Researcher: The target is a Rubisco LSMT substrate-binding domain-containing protein from rosids, possibly just one domain of it. The site is a mostly helical surface, and the binder is a nanobody.

Target sequence: MMEVKSARGKGKGVPQSLRALARILSCTTPQDLDHLVTEAGQTDGRLARRPLQDMNKEIQAHQMLSSLFIRLIEERNTTLMSLDSRDSSSLCERLPVRKQMAQDLLHGELRILKSASAWLENYCFSLT

Starting nanobody: QVQLQESGGGLVQAGGSLRLSCAKSGRGYTVNSFGWFRQAPGKEREFVAAIFRVDDSANYADSVKGRFTILRDKGMNTAYLQMNSLEPEDTAVYYCAAGALNTRTGSLTMFWGQGTQVTVSS

Modelled complex:
Amino acid sequence: MMEVKSARGKGKGVPQSLRALARILSCTTPQDLDHLVTEAGQTDGRLARRPLQDMNKEIQAHQMLSSLFIRLIEERNTTLMSLDSRDSSSLCERLPVRKQMAQDLLHGELRILKSASAWLENYCFSLT
Amino acid sequence: QVQLQESGGGLVQAGGSLRLSCAKSGRGYTVNSFGWFRQAPGKEREFVAAIFRVDDSANYADSVKGRFTILRDKGMNTAYLQMNSLEPEDTAVYYCAAGALNTRTGSLTMFWGQGTQVTVSS
């Protein structure tokens, strides 16, 4: 589960390495990649640590992450709904403590994913 | 393709209230978030409020907290901005924005409305 982090520039709930990957994947030309390599050499060797200069690509990178997080949220909701259904033959029905623990884990994951998704969309709004 | 149309702007006395609406039209997208922005003459556009489908949370700029409320319908087809205790410094063109997922590809795209004028007189 990805950790939620707070504050502007920290990407609340979204790891910096994941943001960097999204930025790299949003580069479409060799010139884009050359800029990232030059920037890394001038700082600490880490690629794509800073916002892309092309704001459209910076937005696109974070839209990509937001889409991913929305999908993960929907998958967790689907699983949670299946656990709430009555199934007298299921192991969860016969072991209610395990069912509750699974529900608690899923709710914890959902809280983190939702915070990250909201942060990503708000970040994208701020750049427009 | 999505189109956003703002309405509800106008002239209001200081201390008064207005409710802005933003209607989404077009097919092929599911709105995941709505945002409101404003731009006063000679100033940069600034964030006002946003609401997110995934957790139904709302965020507000500090300058409007406690006075403005962002709302949405259940289907995420319309957003609202309830503006209370309006002040002259709230005078601006208000823009609606939406983050929407393409239902075929899953890609998130940002869409903007054309804006609606709000004028607060003293």

How do they meet?

Modeller: All structures and binding effects here come from computation, not from experiment. Numbering runs sequentially along each chain, without an antibody scheme. Binder S33, F37, A50, A97 and M110 surround target F125, while binder N32 and S33 hydrogen-bond to target E121. CDR2 lies against target K114 and A118, and CDR3 reaches target Q63, S67 and I70.

Researcher: What does T109->D do in the binder's CDR3?

Modeller: The prediction is essentially unchanged, so the start remains the parent sequence. Threonine and aspartate both merely graze target Q63, suggesting a peripheral position.

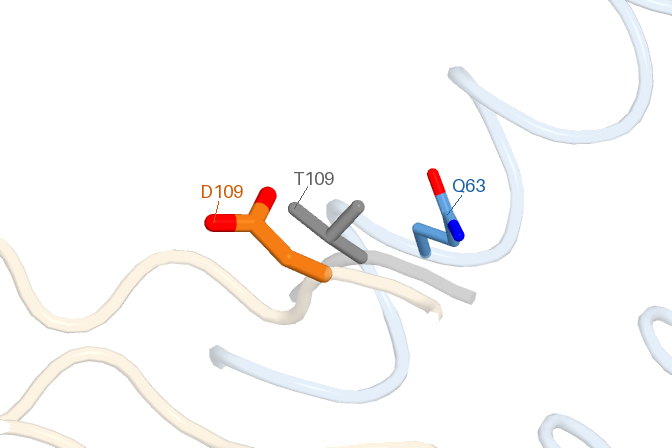
T109->D beside target Q63, with the old side chain gray, the new one orange and target residues blue. Only one of the repeated predictions is pictured each time, with dashes for its possible hydrogen bonds; the discussion ignores those that don't recur across predictions.

Researcher: And D55->N in CDR2?

Modeller: The modelled interface improves greatly, and this design becomes the parent sequence. Aspartate rests against target K114, whereas the neutral amide only brushes K114, S115 and A118. That hardly explains the gain. Elsewhere, binder F37, F47 and N59 gain contacts with target T128, F125 and N122, respectively, so better overall seating may contribute, although binder N32 loses its hydrogen bond.

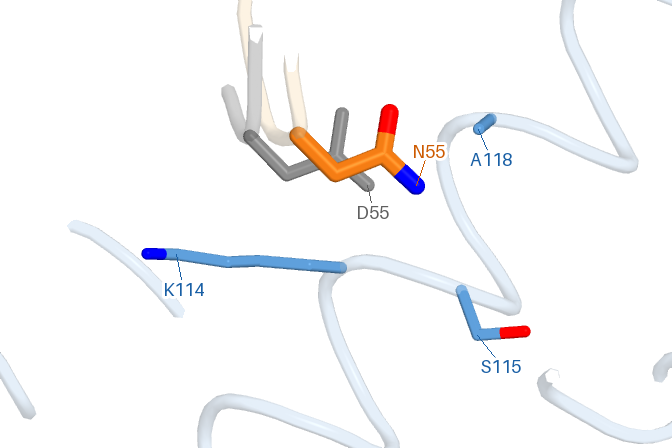
D55->N with target K114, S115 and A118.

Researcher: What about F52->Y, also in CDR2?

Modeller: It is strongly disfavored by the calculation. Phenylalanine covers target A118, E121, N122 and F125. With one added hydroxyl, the nanobody sits differently, its tyrosine bonding to the backbone of target I24 and touching C27. The contacts don't reveal why it moves.

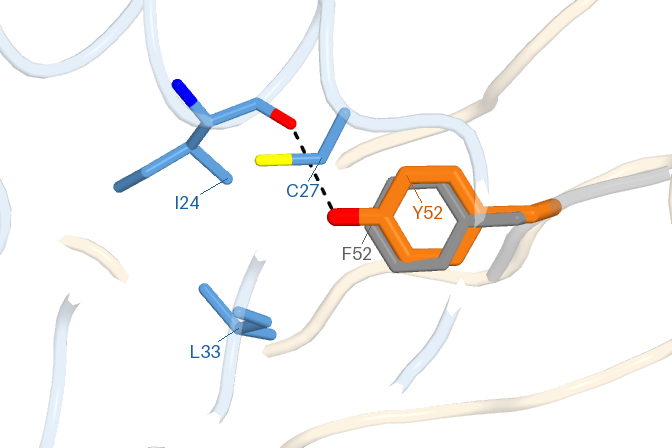
F52->Y with target I24, C27 and L33, the old binder overlaid on the new pose.

Researcher: How does N55->S fare?

Modeller: The modelled interface deteriorates. The shorter serine leans on target K114, and despite some gains elsewhere, binder F37 loses target T128 while binder F47 and A50 lose target F125. Serine is neutral too, so removing charge probably isn't asparagine's whole advantage.

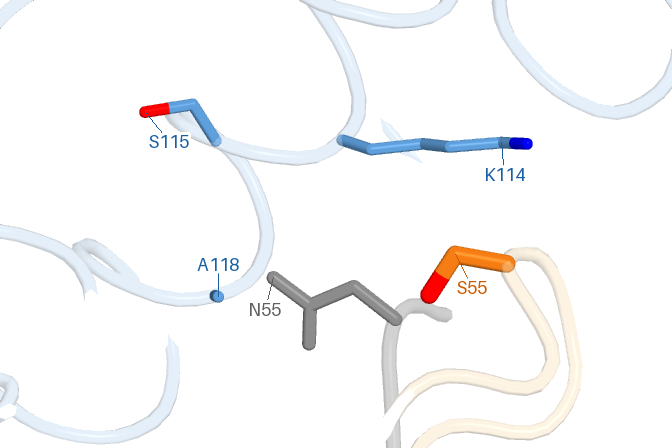
N55->S with target K114, S115 and A118.

Researcher: And the neighboring V54->A?

Modeller: The calculation disfavors it heavily. Valine fits against target I73, K114 and A118, while alanine only skims target T28 in a different pose. Valine's branched nonpolar bulk may help hold CDR2 in place.

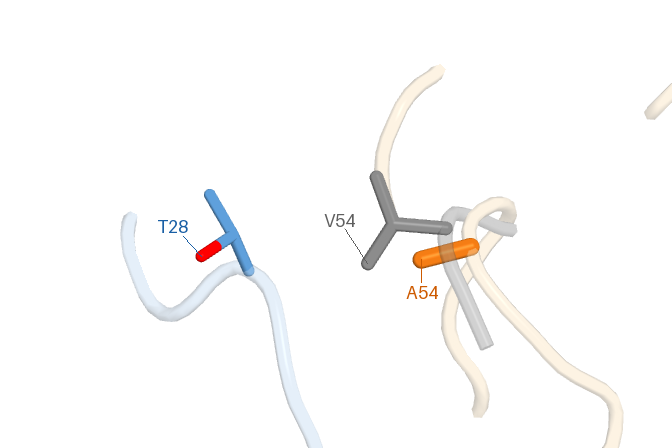
V54->A with target T28, the old binder overlaid on the new pose.

Researcher: What happens with F34->V + G99->H, in CDR1 and CDR3?

Modeller: This design is favored and becomes the parent sequence. Either residue at 34 scarcely reaches target F125. At 99, glycine offers almost no contact, but histidine fills space against target Q63, E121 and C124. Binder N32 also regains its bond to E121. The new ring plausibly helps, but neither substitution is isolated.

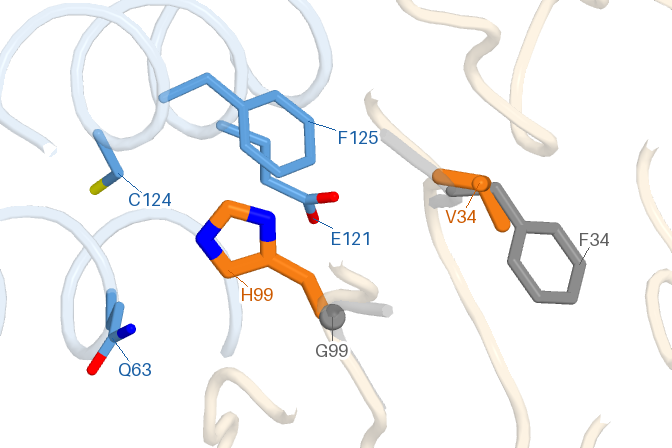
F34->V + G99->H with target Q63, E121, C124 and F125.

Researcher: And A97->V + L108->W, both in CDR3?

Modeller: The modelled interface improves, and both join the parent sequence. Valine presses on target F125, which alanine hardly reaches. Tryptophan keeps leucine's contacts with target Q63, S66 and I70, extends to E121, and hydrogen-bonds to S67 and the Q63 backbone. Both larger side chains may fill spare room, though their shares can't be separated.

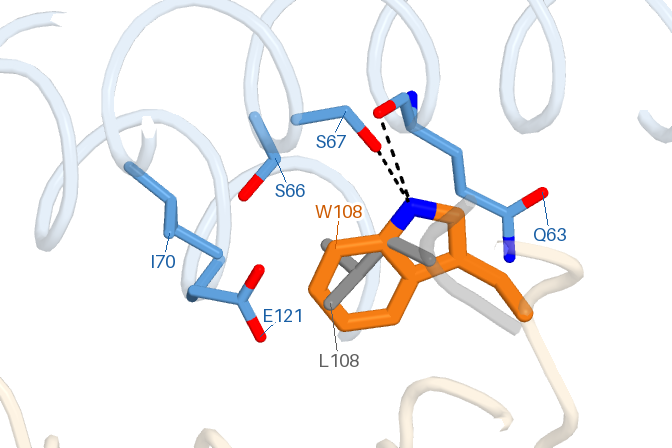
L108->W with target Q63, S66, S67, I70 and E121.

Researcher: What does F52->E do?

Modeller: It is disfavored. Glutamate hydrogen-bonds to target S117 and the A118 backbone, but gives up the ring's contacts with N122 and F125, and the pose shifts. Its negative charge lies near target E121, making repulsion a likely cost.

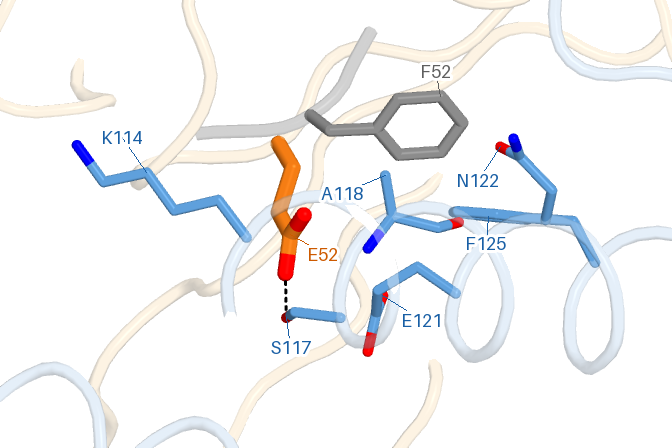
F52->E with target S117, A118, E121, N122 and F125.

Researcher: How about S33->A + A50->Q, in CDR1 and CDR2?

Modeller: The calculation strongly disfavors the pair and finds no reliable placement. In the parent sequence, serine bonds to target E121, and both residues touch target F125. Losing the hydroxyl, crowding F125 with glutamine, or both could be responsible.

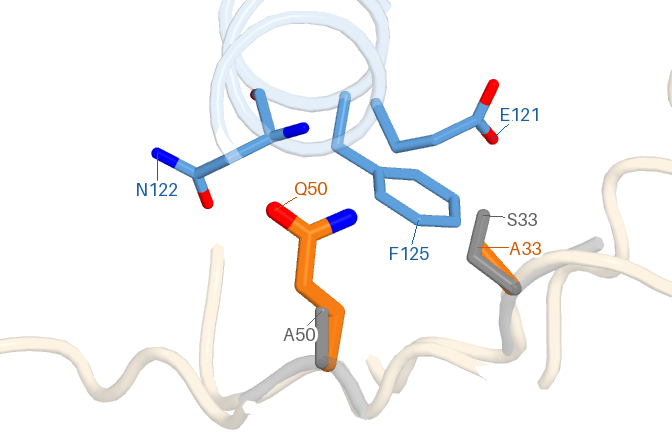
S33->A + A50->Q overlaid on the earlier pose, with target E121, N122 and F125.

Researcher: And S33->G alone?

Modeller: The modelled interface deteriorates sharply, again leaving the pose uncertain. Glycine has no side chain to bond to target E121 or touch F125, and it may also loosen the loop. This points to serine itself mattering.

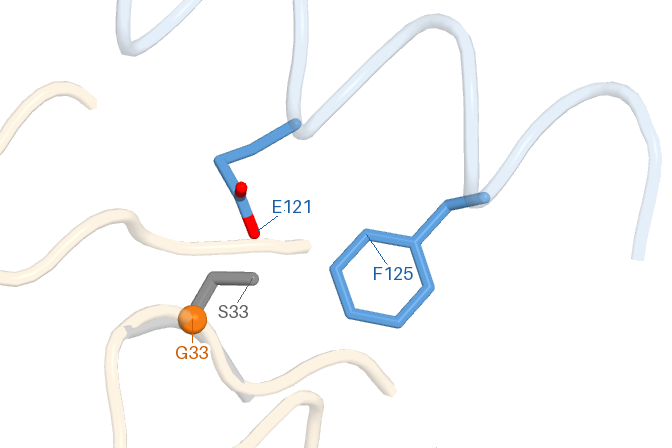
S33->G overlaid on the earlier pose, with target E121 and F125.

Researcher: What about F52->Y + W108->T?

Modeller: That design is heavily disfavored. Here tyrosine keeps phenylalanine's contacts and adds a hydrogen bond to target N122. Threonine retains the bond to the target's Q63 backbone but loses tryptophan's broad packing and its bond to S67. That loss looks costly, yet tyrosine alone fared poorly too, so either may contribute.

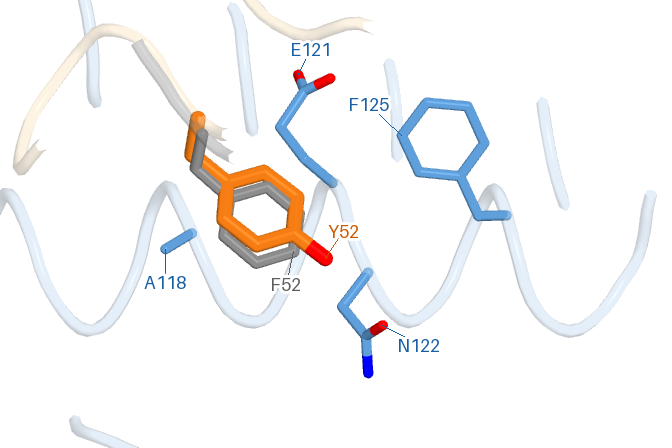
F52->Y with target A118, E121, N122 and F125.

Researcher: And H99->F + W108->L in CDR3?

Modeller: There is a large deterioration in the modelled interface. Phenylalanine touches target Q63, C124 and F125 but cannot make the hydrogen bonds that histidine now forms with Q63 and E121. Leucine keeps only target Q63. Nonpolar side chains seem an inadequate match for this partly polar patch, though the two effects are entangled.

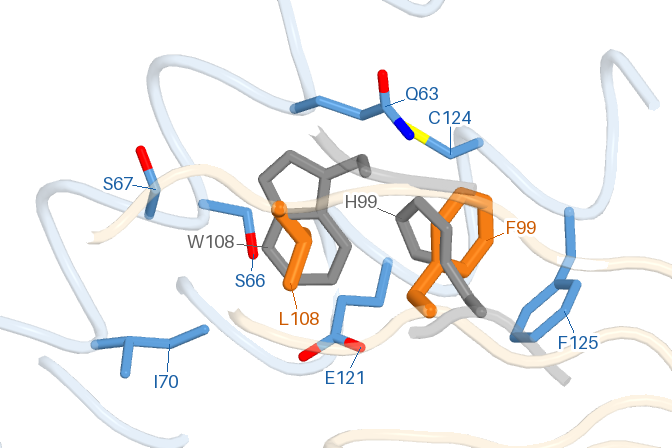
H99->F + W108->L with target Q63, S67, I70, E121 and C124.

Researcher: How does S33->A + N55->D compare?

Modeller: It is strongly disfavored. The pose shifts, and alanine holds no stable contact in place of serine's bond to target E121. Residue 55 leaves the target's K114 region for P30. Both substitutions remove side chains favored in earlier comparisons, so both are suspects.

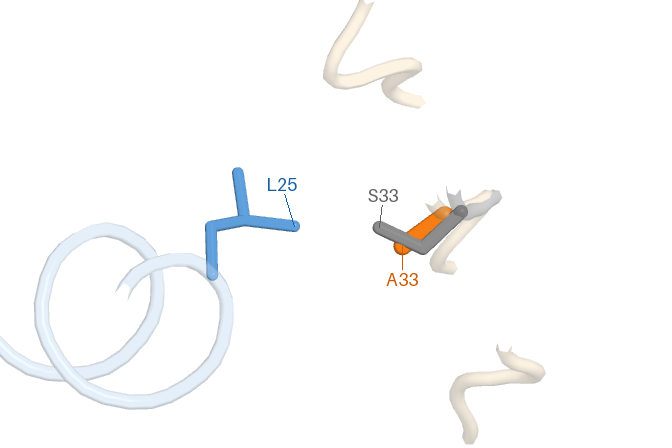
S33->A with target L25, the old binder overlaid on the new pose.

Researcher: And V34->I + F52->N?

Modeller: The result is about level, and the parent sequence stays. Residue 34 still only grazes target F125. Asparagine keeps target A118 but loses the ring's contacts with E121, N122 and F125. The contacts don't explain why this costs so little, but a ring at 52 appears dispensable in this pairing.

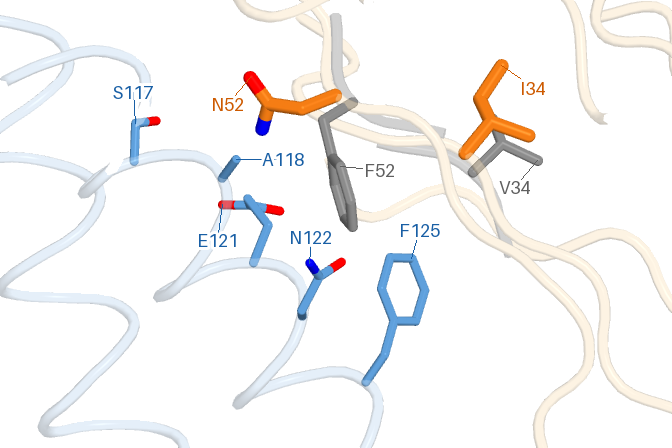
V34->I + F52->N with target A118, E121, N122 and F125.

Researcher: What comes of S33->T + H99->R?

Modeller: The calculation disfavors it. Threonine preserves serine's hydrogen bond to target E121, and arginine replaces histidine's bond there with a salt bridge. However, binder N32 loses E121, and binder F52 loses target F125. The larger pair may displace its neighbors, outweighing the charge match.

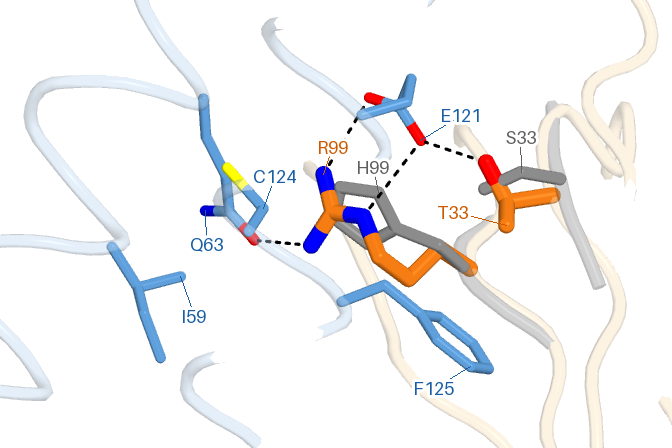
S33->T + H99->R with target Q63, E121, C124 and F125.

Researcher: And N32->V + V54->E, in CDR1 and CDR2?

Modeller: The modelled interface deteriorates severely, with no dependable pose. Valine cannot reproduce asparagine's hydrogen bond to target E121, and glutamate puts charge where binder V54 nestles against target K114, S117 and A118. Either could cause the loss.

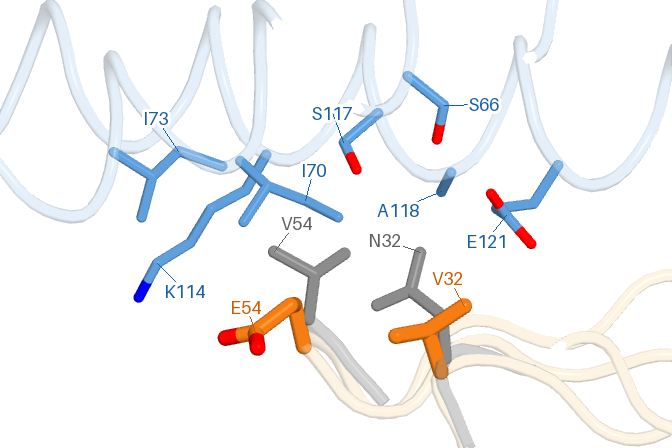
N32->V + V54->E overlaid on the earlier pose, with target K114, S117, A118 and E121.

Researcher: What about N32->S?

Modeller: It makes little difference, so the parent sequence keeps asparagine. Serine loses the packing against target E121 but retains the hydrogen bond, which may be what counts here.

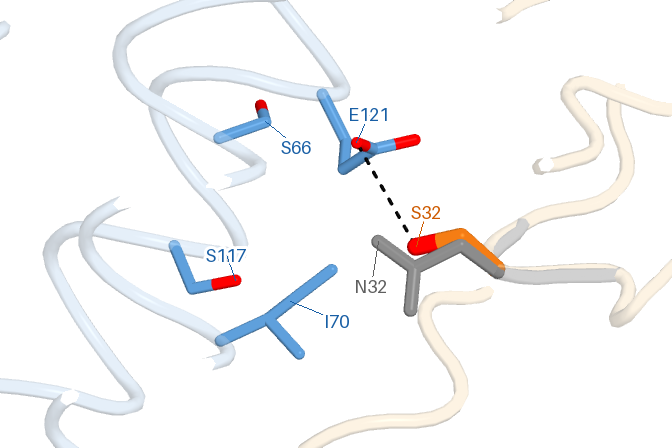
N32->S with target S66, I70, S117 and E121.

Researcher: And S33->K + S57->N, in CDR1 and CDR2?

Modeller: This design is disfavored. Lysine lies along target E121 and F125 but hydrogen-bonds to N122 in place of E121, forming no salt bridge. Asparagine at 57 meets target A118 more fully than serine does. Meanwhile, binder F52 loses N122 and F125, and binder R45 loses target T128, perhaps because the long lysine disturbs the fit.

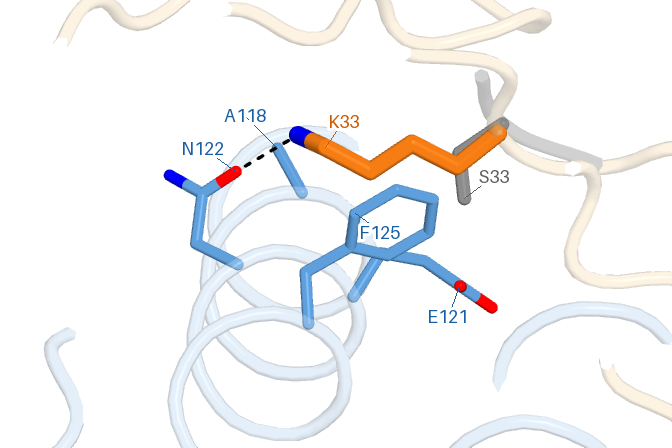
S33->K with target A118, E121, N122 and F125.

Researcher: Which design comes out best overall?

Modeller: The one carrying F34->V + D55->N + A97->V + G99->H + L108->W. It is strongly favored over the start, and its interface is confidently predicted.

Its sequence: QVQLQESGGGLVQAGGSLRLSCAKSGRGYTVNSVGWFRQAPGKEREFVAAIFRVNDSANYADSVKGRFTILRDKGMNTAYLQMNSLEPEDTAVYYCVAHALNTRTGSWTMFWGQGTQVTVSS

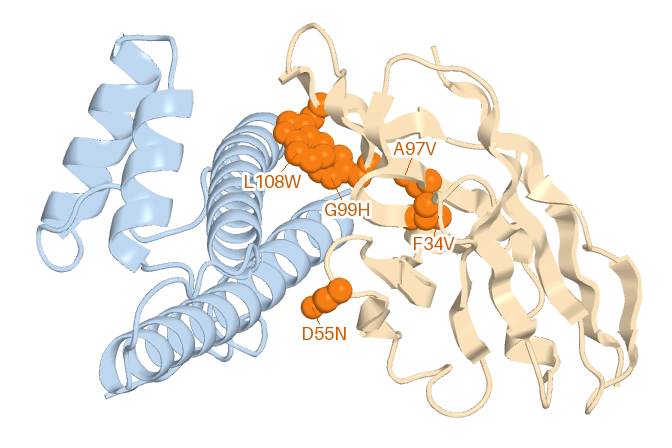
The whole final complex, with the target pale blue, the binder pale orange and side chains that differ from the start as orange spheres.

Researcher: So what does this target want from a binder?

Modeller: The predictions favor a nonpolar enclosure for target F125, built from binder F37, A50, F52, V97 and M110, beside hydrogen-bond donors for target E121: asparagine or serine at 32, serine at 33 and histidine at 99. They also favor valine at 54, asparagine at 55, and designs with tryptophan at 108 spanning target Q63, S67 and I70. Binder N59 bonds to target N122, while framework R45 and W112 hold target T128.

They disfavor losing the hydroxyl at 33, shrinking 54, or placing glutamate or tyrosine at 52. Designs with smaller residues at 108, or long positive side chains at 33 or 99, also fare worse, although that evidence comes only from paired substitutions.